The starting design is a 76-residue minibinder that rests its first and third helices against cysteine dioxygenase, covering a short target helix and the loops and strands nearby.

Target sequence: MEQTEVLKPRTLADLVHILHQLFAGDEVNVEEVHAVLEAYDSDPAEWAVYAKFDQYRYTRNLVDQGNGKFNLMILCWGEGHGSSIHDHTDSHCFLKMLQGNLKETLFAWPDKKSNEMTKKSERTLRENQCAYINDSIGLHRVENISHTEPAVSLHLYSPPFDTCHAFDQRTGHKNKVTMTFHSKFGIRTPFPTSGSLENN

Starting binder sequence: GPAPNLDKLSAEELERRLRALGAAIAARDLPRMRVAMRSLAGDMPFLKIYIKRAMRKARLSFGEQEDALRLYREVQ

Computed backbone of the complex, before any changes:
């Protein structure tokens, strides 16, 4: 069967419109979503309003709520910022680079024994590239290893979730973490301490 | 005029100011760059990203890039 022709988003707003169409039904076509995300040519003027950085850790900046079908967000990674090793709560994760590079390290799910986690692979995600992960593929850590250049990535999660697990690489033990937004729809969210915490 | 508060700009106005800066960089027009950079002085990590990317897209020489980055630092 011949593949459906991929629509090329003309702008970020057009990308959001197309994504709403792709998620209108009851099922998600992962290949189509991946292709549309990859086809968007990043234009920083279009996502500038979401690109809010923190000095100490990466930020999560909500772009669109997907009518409950997905969350679309922009993550801003200062120099040396990285995530925990984490799962995706039975959701699809699409990760597209908007600016700079990120190192993705894949890990296998830990067994029942308390052992150092098994690294499966490592790659550099480069500008405009879109990566995909779900829990059947494994776990990952994402890092901006540059000492001089910030990185920006666009993430789509479907279904939406606000909790996941962070894994200790040395032991494989996991802890539930609640993820928060640094900003929503271009507006900084008010918090007593920080808008993007990934810890207990 | 007073320094801009970028958090209070609409997305459309922010984009317009960024495109004006991009056009000034492509034209190698230092006076226009300075004016555009002043209108955007407030979000330093993103502004540096935008300037570097605009210089790459316009294929500025090393010397032209140094001039633009010097202006960026001076506007701060």
């Amino acid at each position: 069967m011949e593949q459906t022709e991929v629509l090329k988003p003309r702008t970020l707003a057009d990308l959001v419109h197309i994504l709403h169409q792709l998620f209108a039904g009851d099922e998600v076509n992962v290949e189509e979503v991946h292709a549309v995300l990859e086809a968007y040519d990043s234009d920083p003027a279009e996502w500038a309003v979401y690109a809010k950085f923190d000095q100490y850790r990466y930020t999560r900046n909500l772009v669109d709520q997907g009518n409950g079908k997905f969350n679309l967000m922009i993550l801003c990674w200062g120099e040396g910022h990285g995530s925990s090793i984490h799962d995706h709560t039975d959701s699809h994760c699409f990760l597209k680079m908007l600016q700079g590079n990120l190192k993705e390290t894949l890990f296998a799910w830990p067994d029942k024994k308390s052992n150092e986690m098994t690294k499966k692979s490592e790659r550099t995600l480069r500008e405009n590239q879109c990566a995909y992960i779900n829990d059947s593929i494994g776990l990952h850590r994402v890092e901006n290893i540059s000492h001089t250049e910030p990185a920006v990535s666009l993430h789509l999660y479907s279904p939406p979730f606000d909790t996941c697990h962070a894994f200790d690489q040395r032991t494989g033990h996991k802890n539930k973490v609640t993820m928060t937004f640094h900003s929503k729809f271009g507006i900084r969210t008010p918090f007593p301490t920080s808008g993007s915490l990934e810890n207990n | 005029g007073p320094a801009p508060n970028l958090d209070k700009l609409s997305a459309e106005e922010l984009e317009r100011r960024l495109r004006a800066l991009g056009a000034a960089i492509a034209a190698r027009d230092l006076p226009r760059m300075r004016v555009a950079m002043r209108s955007l002085a407030g979000d330093m990590p993103f502004l540096k990203i935008y300037i570097k990317r605009a210089m790459r897209k316009a294929r500025l020489s090393f010397g032209e890039q140094e001039d633009a980055l010097r202006l960026y630092r001076e506007v701060q």

On the binder's first helix, Ala11, Leu14, Glu15 and Leu18 lie over the target's Ala45, Ala48 and Val49, while Arg19 meets two acidic side chains. The third helix sets Pro45, Phe46 and Ile49 against a largely nonpolar patch that includes the target's Pro44, Trp47, Phe53 and Pro150. Further along, binder Lys52, Arg53 and Arg56 pair with target glutamates.

All structures and binding outcomes here are computed rather than measured.

## Candidate 1: Arg19→His

Per the model, binding after Arg19→His moves downward from the starting design. The arginine forms salt bridges with the target's Asp43 and Glu46 and leans on its Ala45, whereas histidine only grazes Ala45. A shorter, mostly uncharged side chain probably suits this acidic spot less well, and the starting design is kept.

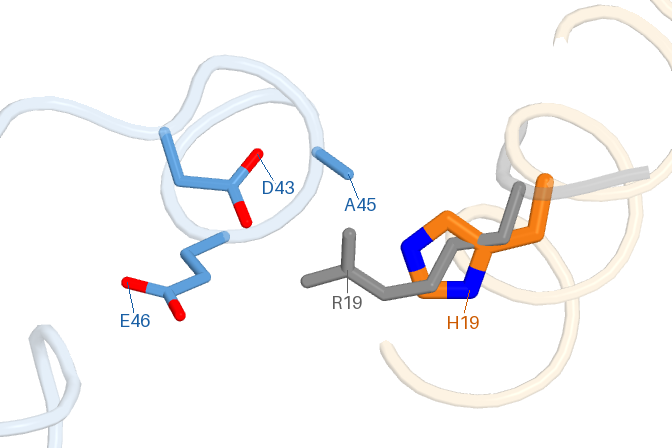
Arg19→His, with the old side chain in gray, the new one in orange, and target Asp43, Ala45 and Glu46 in blue. Each close-up shows one of several predicted models, with close polar atoms joined by dashes; the text follows the consensus of the predictions, so the two can differ.

## Candidate 2: Pro45→Leu + Phe46→Tyr

The Pro45→Leu + Phe46→Tyr variant is predicted to bind far less strongly than the starting design. Binder Pro45 originally touches target Phe53, and binder Phe46 nestles among the target's Pro44, Trp47, Ala48 and Ala51. The variant cannot be placed reliably on the target, and this candidate alone cannot tell which replacement is responsible.

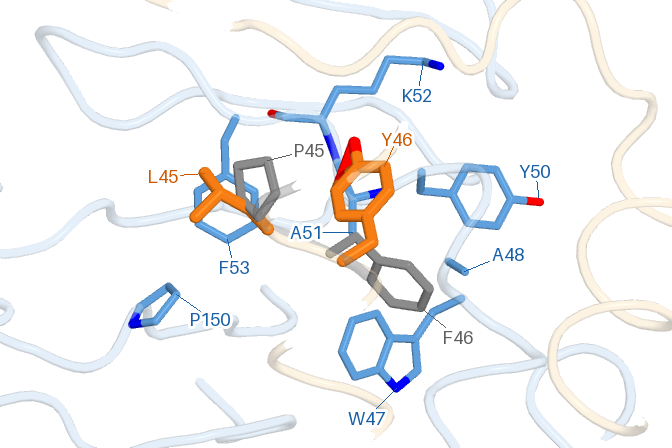
Pro45→Leu + Phe46→Tyr among target residues including Trp47, Ala48, Ala51 and Phe53.

## Candidate 3: Tyr50→Arg

According to the prediction, the Tyr50→Arg variant binds far worse than the starting design. The tyrosine rests on target Ala45, while the arginine variant has no dependable placement. Trading a broad ring for a flexible, charged group may spoil the packing on this small nonpolar residue.

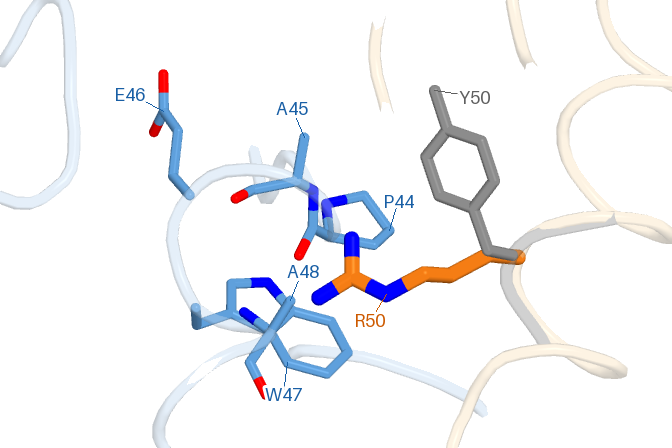
Tyr50→Arg, laid onto the earlier design's pose, beside target Pro44 through Ala48.

## Candidate 4: Asp43→Arg

Asp43→Arg in the binder is a probable large impairment relative to the starting design. This loop aspartate has no consistent partner on the target, yet replacing it leaves the whole binding arrangement uncertain. The contacts do not explain the loss.

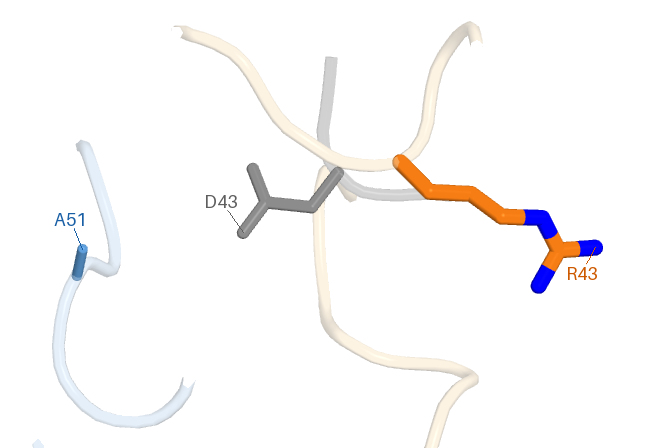
Binder Asp43→Arg near target Ala51.

## Candidate 5: Ala11→Arg + Arg53→Lys

With Ala11→Arg + Arg53→Lys, the modelled association seems to deteriorate sharply. In the starting design, binder Ala11 sits against target Val49. Binder Arg53 hydrogen-bonds to target Gln99 and the backbone of Ser42 and Leu98, lies on target Pro44 and pairs with target Glu127. No trustworthy complex emerges for the variant, and either replacement could be at fault.

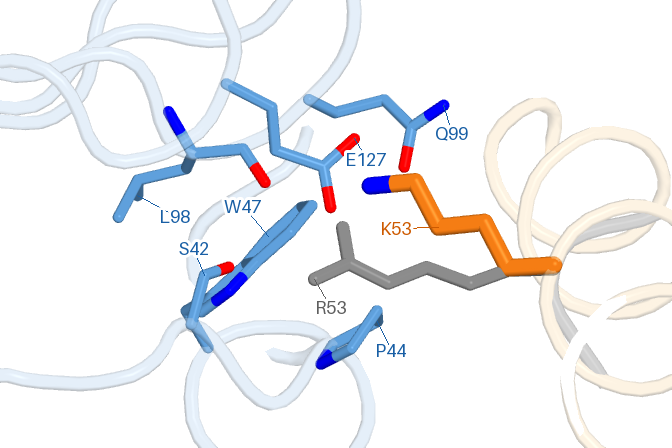
Arg53→Lys, laid onto the earlier design's pose, with target Ser42, Pro44, Leu98, Gln99 and Glu127.

## Candidate 6: Asp43→Val

The expected effect of binder Asp43→Val on affinity is strongly detrimental. Like arginine at this position, valine leaves the binder without a clear placement. Since such different side chains both fare badly, the aspartate may help shape the binder's own loop, though its target contacts offer no explanation.

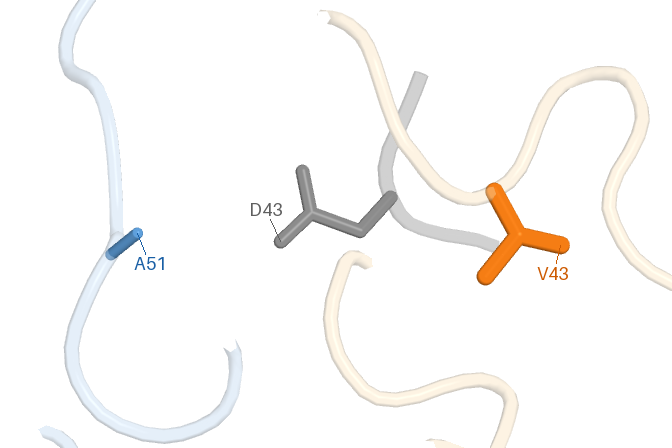
Binder Asp43→Val near target Ala51.

## Candidate 7: Phe46→Tyr

Modelled binding after Phe46→Tyr alone falls far below that of the starting design. The variant has no reliable pose, but the added hydroxyl is plausibly too bulky or too polar for the phenylalanine's site by target Trp47 and Ala51. This replacement could account for the loss in candidate 2, leaving the effect of Pro45→Leu unknown.

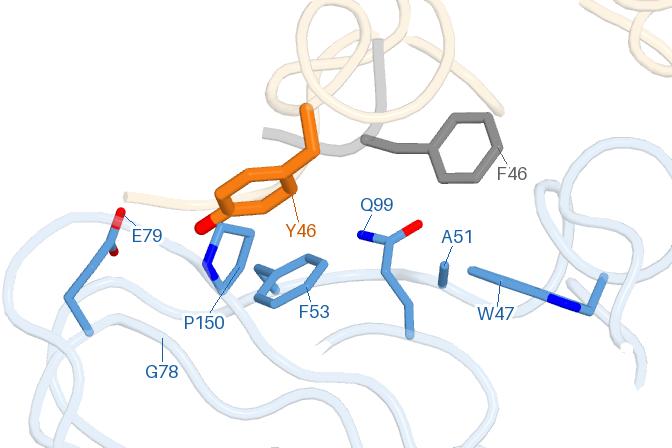
Phe46→Tyr with target residues including Trp47, Ala51, Phe53 and Pro150.

## Candidate 8: Ala11→Val

The Ala11→Val variant is computed to bind much less strongly than the starting design. Alanine's methyl group meets target Val49, and with valine the model settles on no convincing complex. A branched side chain may leave too little room for the helices to approach.

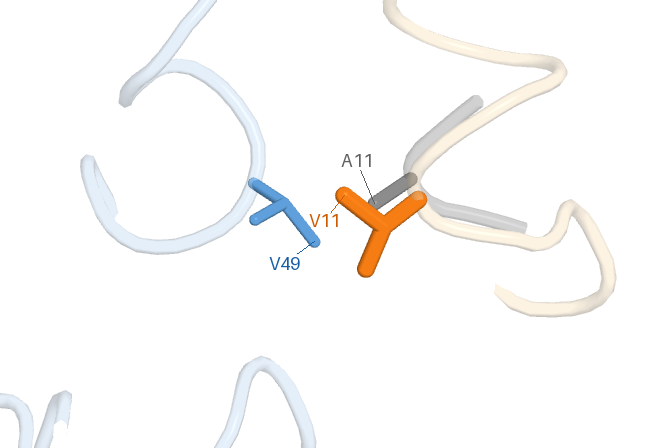
Ala11→Val beside target Val49.

## Candidate 9: Asp7→Ser + Leu18→Ala

The prediction has the Asp7→Ser + Leu18→Ala variant binding far worse than the starting design, which remains the best design so far. Serine lacks the charge that pairs binder Asp7 with target Lys52, and alanine lacks the reach of binder Leu18 toward target Ala45. The new pose is uncertain, and the two effects cannot be separated.

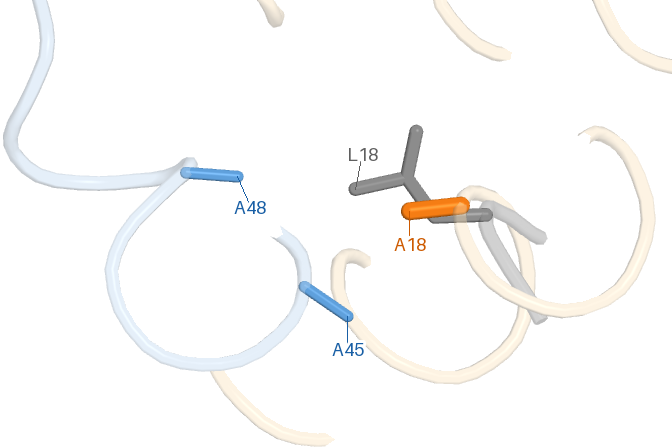
Leu18→Ala beside target Ala45 and Ala48.

## Candidate 10: Arg53→Tyr

Arg53→Tyr is a probable large improvement on the starting design. The tyrosine gives up arginine's hydrogen bonds and its salt bridge to target Glu127, lying instead against the target's Asp43 and Pro44. Binder Ile49 gains contact with target Pro44 and Trp47, and binder Lys48 hydrogen-bonds to the backbone of target Thr148. Meanwhile, binder Glu15 and Tyr50 leave target Ala45, and binder Arg19 parts from target Glu46.

Aromatic rings often pack well on proline, which may be worth more here than polar bonds that compete with water. Arg53→Tyr is carried forward.

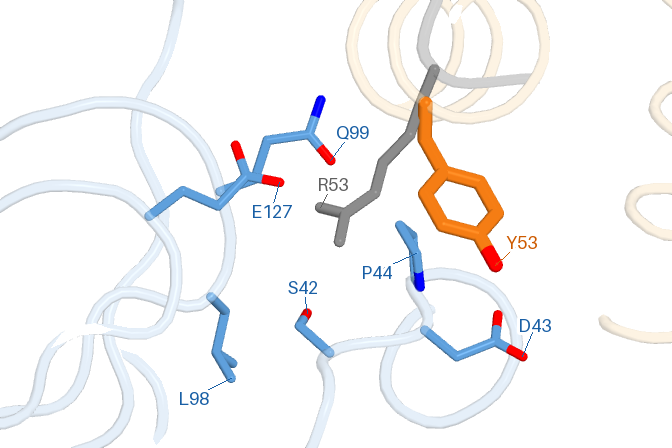
Arg53→Tyr with target Ser42, Asp43, Pro44, Leu98, Gln99 and Glu127.

## Candidate 11: Arg56→Ile

With Arg56→Ile, the predicted association deteriorates greatly from the best design so far. Isoleucine cannot reproduce arginine's salt bridge to target Glu127, and the variant has no dependable placement. That bridge may matter especially now that binder position 53 no longer pairs with the same glutamate.

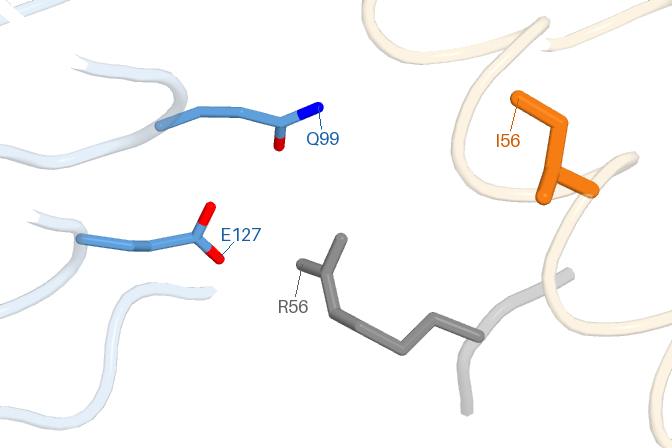
Arg56→Ile, laid onto the earlier design's pose, near target Gln99 and Glu127.

## Candidate 12: Asp7→Ala + Phe46→Met

The computed effect of Asp7→Ala + Phe46→Met on affinity is strongly detrimental. Alanine loses the salt bridge to target Lys52. Methionine keeps the target's Trp47, Ala48 and Ala51 as neighbors but exchanges Pro44 for Phe53. The binder also shifts, separating its Leu14 from target Ala48 and its Arg19 from target Asp43. The loss may reflect this wider rearrangement and cannot be assigned to either replacement.

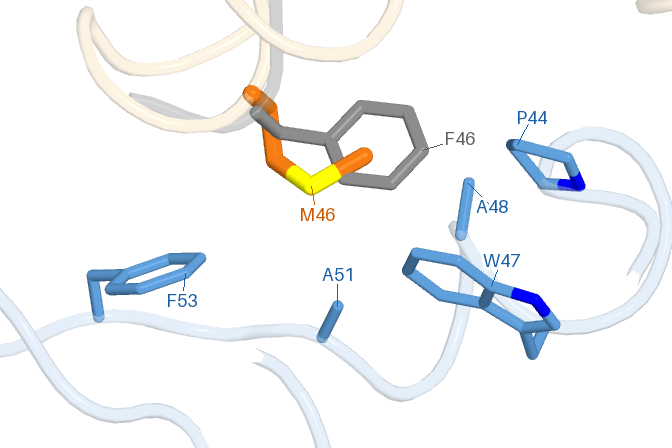
Phe46→Met with target Pro44, Trp47, Ala48, Ala51 and Phe53.

## Candidate 13: Asp43→Tyr + Tyr53→Lys

Per the model, binding after Asp43→Tyr + Tyr53→Lys drops steeply from the best design so far. Binder Tyr43 gains a hydrogen bond to the backbone of target Ala48, and the lysine restores polar contacts with target Leu98, Gln99 and Glu127. However, binder Ile49 comes away from target Pro44 and Trp47. Added polar bonds evidently do not guarantee a better prediction, though either replacement could cause the drop.

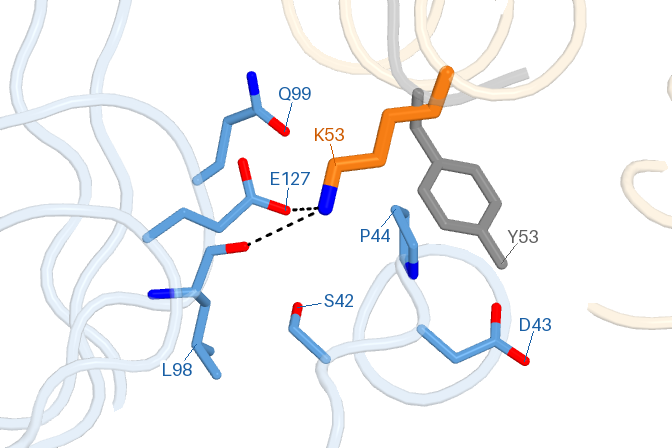
Tyr53→Lys with target residues including Pro44, Leu98, Gln99 and Glu127.

## Candidate 14: Lys52→Leu + Tyr53→Ile

The Lys52→Leu + Tyr53→Ile variant is expected to bind far less strongly than the best design so far. Leucine forfeits the salt bridge to target Glu149 and finds no lasting partner. The new isoleucine touches target Pro44 and Gln99, but binder Ile49 again loses target Pro44 and Trp47. The missing charge, the missing ring or both may be responsible.

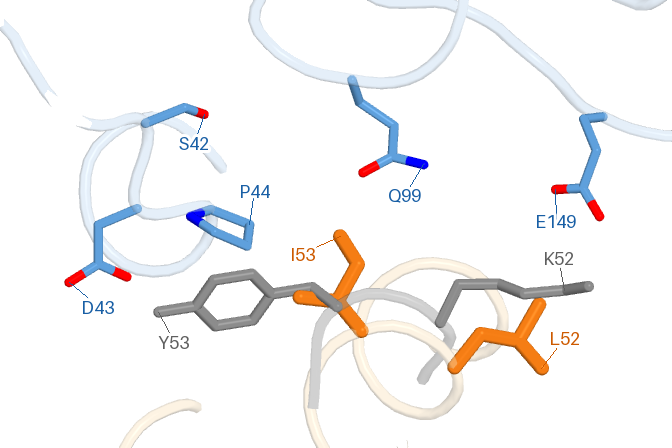
Lys52→Leu + Tyr53→Ile with target Ser42, Asp43, Pro44, Gln99 and Glu149.

## Candidate 15: Phe46→Val

According to the prediction, the Phe46→Val variant binds better than the best design so far. Valine retains the target's Trp47, Ala48 and Ala51 but no longer reaches Pro44. Binder Glu15 and Tyr50 return to target Ala45, and binder Arg19 regains target Glu46. In exchange, hydrogen bonds to target Thr148 and Gln99 disappear, as does the contact of binder Ile49 with target Trp47.

A compact nonpolar side chain may let the helices settle more comfortably, which would also fit the poor result with tyrosine here. Phe46→Val is carried forward alongside Arg53→Tyr.

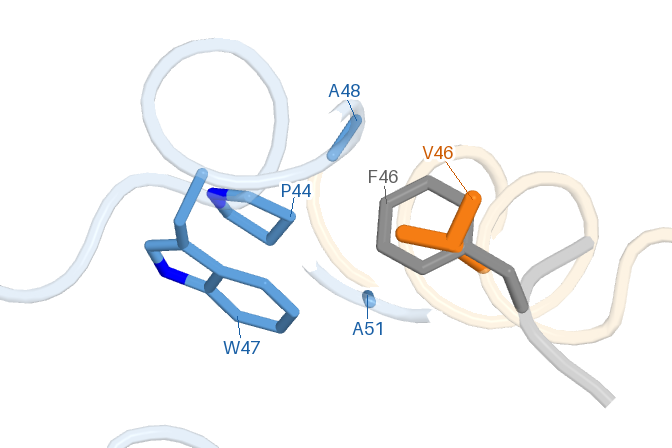
Phe46→Val with target Pro44, Trp47, Ala48 and Ala51.

## Candidate 16: Leu18→Arg

Leu18→Arg is a probable wash against the best design so far. The side chain moves from target Ala45 to Ala48 as the binder shifts. Binder Asp7 switches its salt bridge from target Lys52 to Arg188, and binder Asp43 bonds to the backbone of target Phe53, while binder Ala11 and Leu14 lose some packing. Gains and losses appear to cancel, and the replacement is not kept.

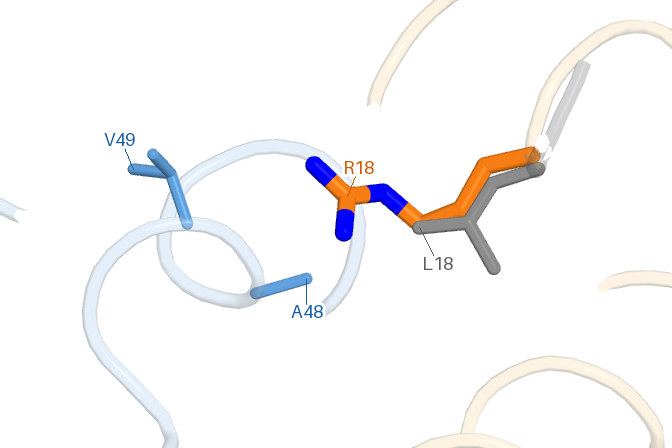
Leu18→Arg, with the old binder laid onto the new pose, beside target Ala48 and Val49.

## Candidate 17: Arg19→Lys

With Arg19→Lys, the modelled association seems to hold. Lysine still touches target Ala45, although the salt bridges to target Asp43 and Glu46 vanish, along with that between binder Asp7 and target Lys52. Taken with the histidine result, this suggests that a long, positive side chain may matter more than the exact pairings. Arg19 stays.

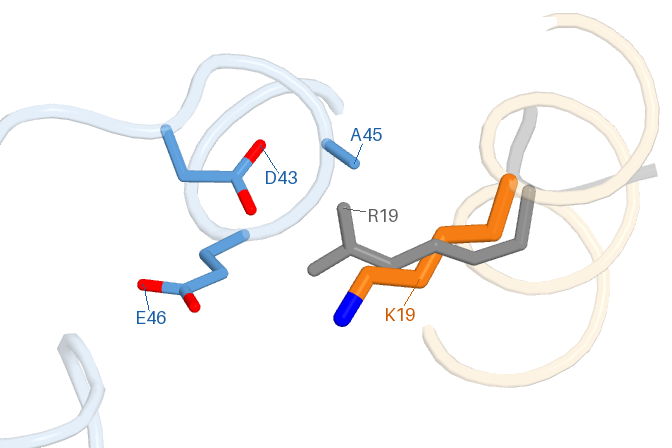
Arg19→Lys beside target Asp43, Ala45 and Glu46.

## Candidate 18: Leu18→Tyr + Pro45→Ile

The expected effect of Leu18→Tyr + Pro45→Ile on affinity is beneficial relative to the best design so far. Tyrosine keeps leucine's contact with target Ala45 and extends to Ala48. Isoleucine keeps proline's contact with target Phe53 and adds Pro150. Broader coverage of nonpolar surface is a likely reason, though neither replacement can be credited alone. Both are carried forward.

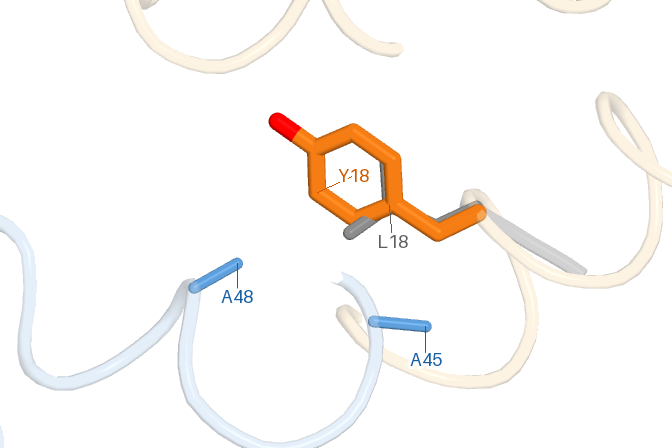
Leu18→Tyr beside target Ala45 and Ala48.

## What the target wants from a binder

The best design overall carries Leu18→Tyr + Pro45→Ile + Phe46→Val + Arg53→Tyr. It is predicted to bind far better than the starting design, and its interface is modelled with confidence.

Final binder sequence: GPAPNLDKLSAEELERRYRALGAAIAARDLPRMRVAMRSLAGDMIVLKIYIKYAMRKARLSFGEQEDALRLYREVQ

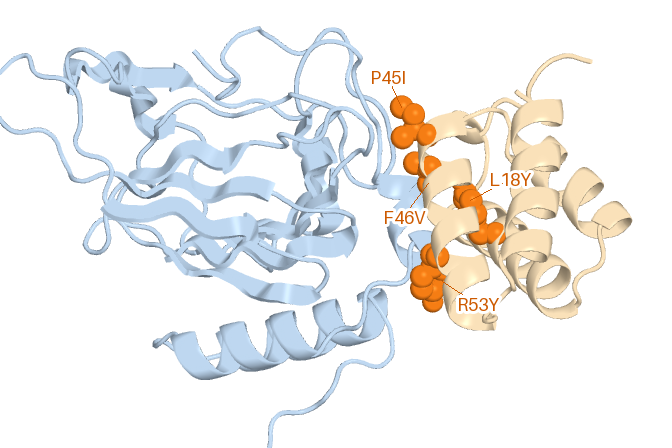
The whole final complex, with the target in pale blue, the binder in pale orange and the side chains that differ from the start as orange spheres.

The predictions favor a closely fitted, largely nonpolar center on the binder's third helix. The clearest preferences are tyrosine at position 53, against target Asp43 and Pro44, and a compact valine at 46, against target Ala48 and Ala51. Binder Ile49 and Tyr50 fill out this surface. Tyrosine at 18 and isoleucine at 45 are favored as a pair, and on the first helix a small Ala11 joins Leu14 over target Val49.

Around that center, the predictions favor positive binder side chains facing the target's acids: Arg56 toward Glu127, arginine or lysine at 19 near Asp43 and Glu46, and probably Lys52 toward Glu149. The binder's loop Asp43 is worth keeping despite its scant contact, as perhaps is its Asp7, which is only ever replaced together with another residue.

They disfavor extra bulk at binder position 11, tyrosine at 46, arginine at 50, loss of the positive charge at 19 or 56, and giving up the ring at 53 for the sake of more polar bonds.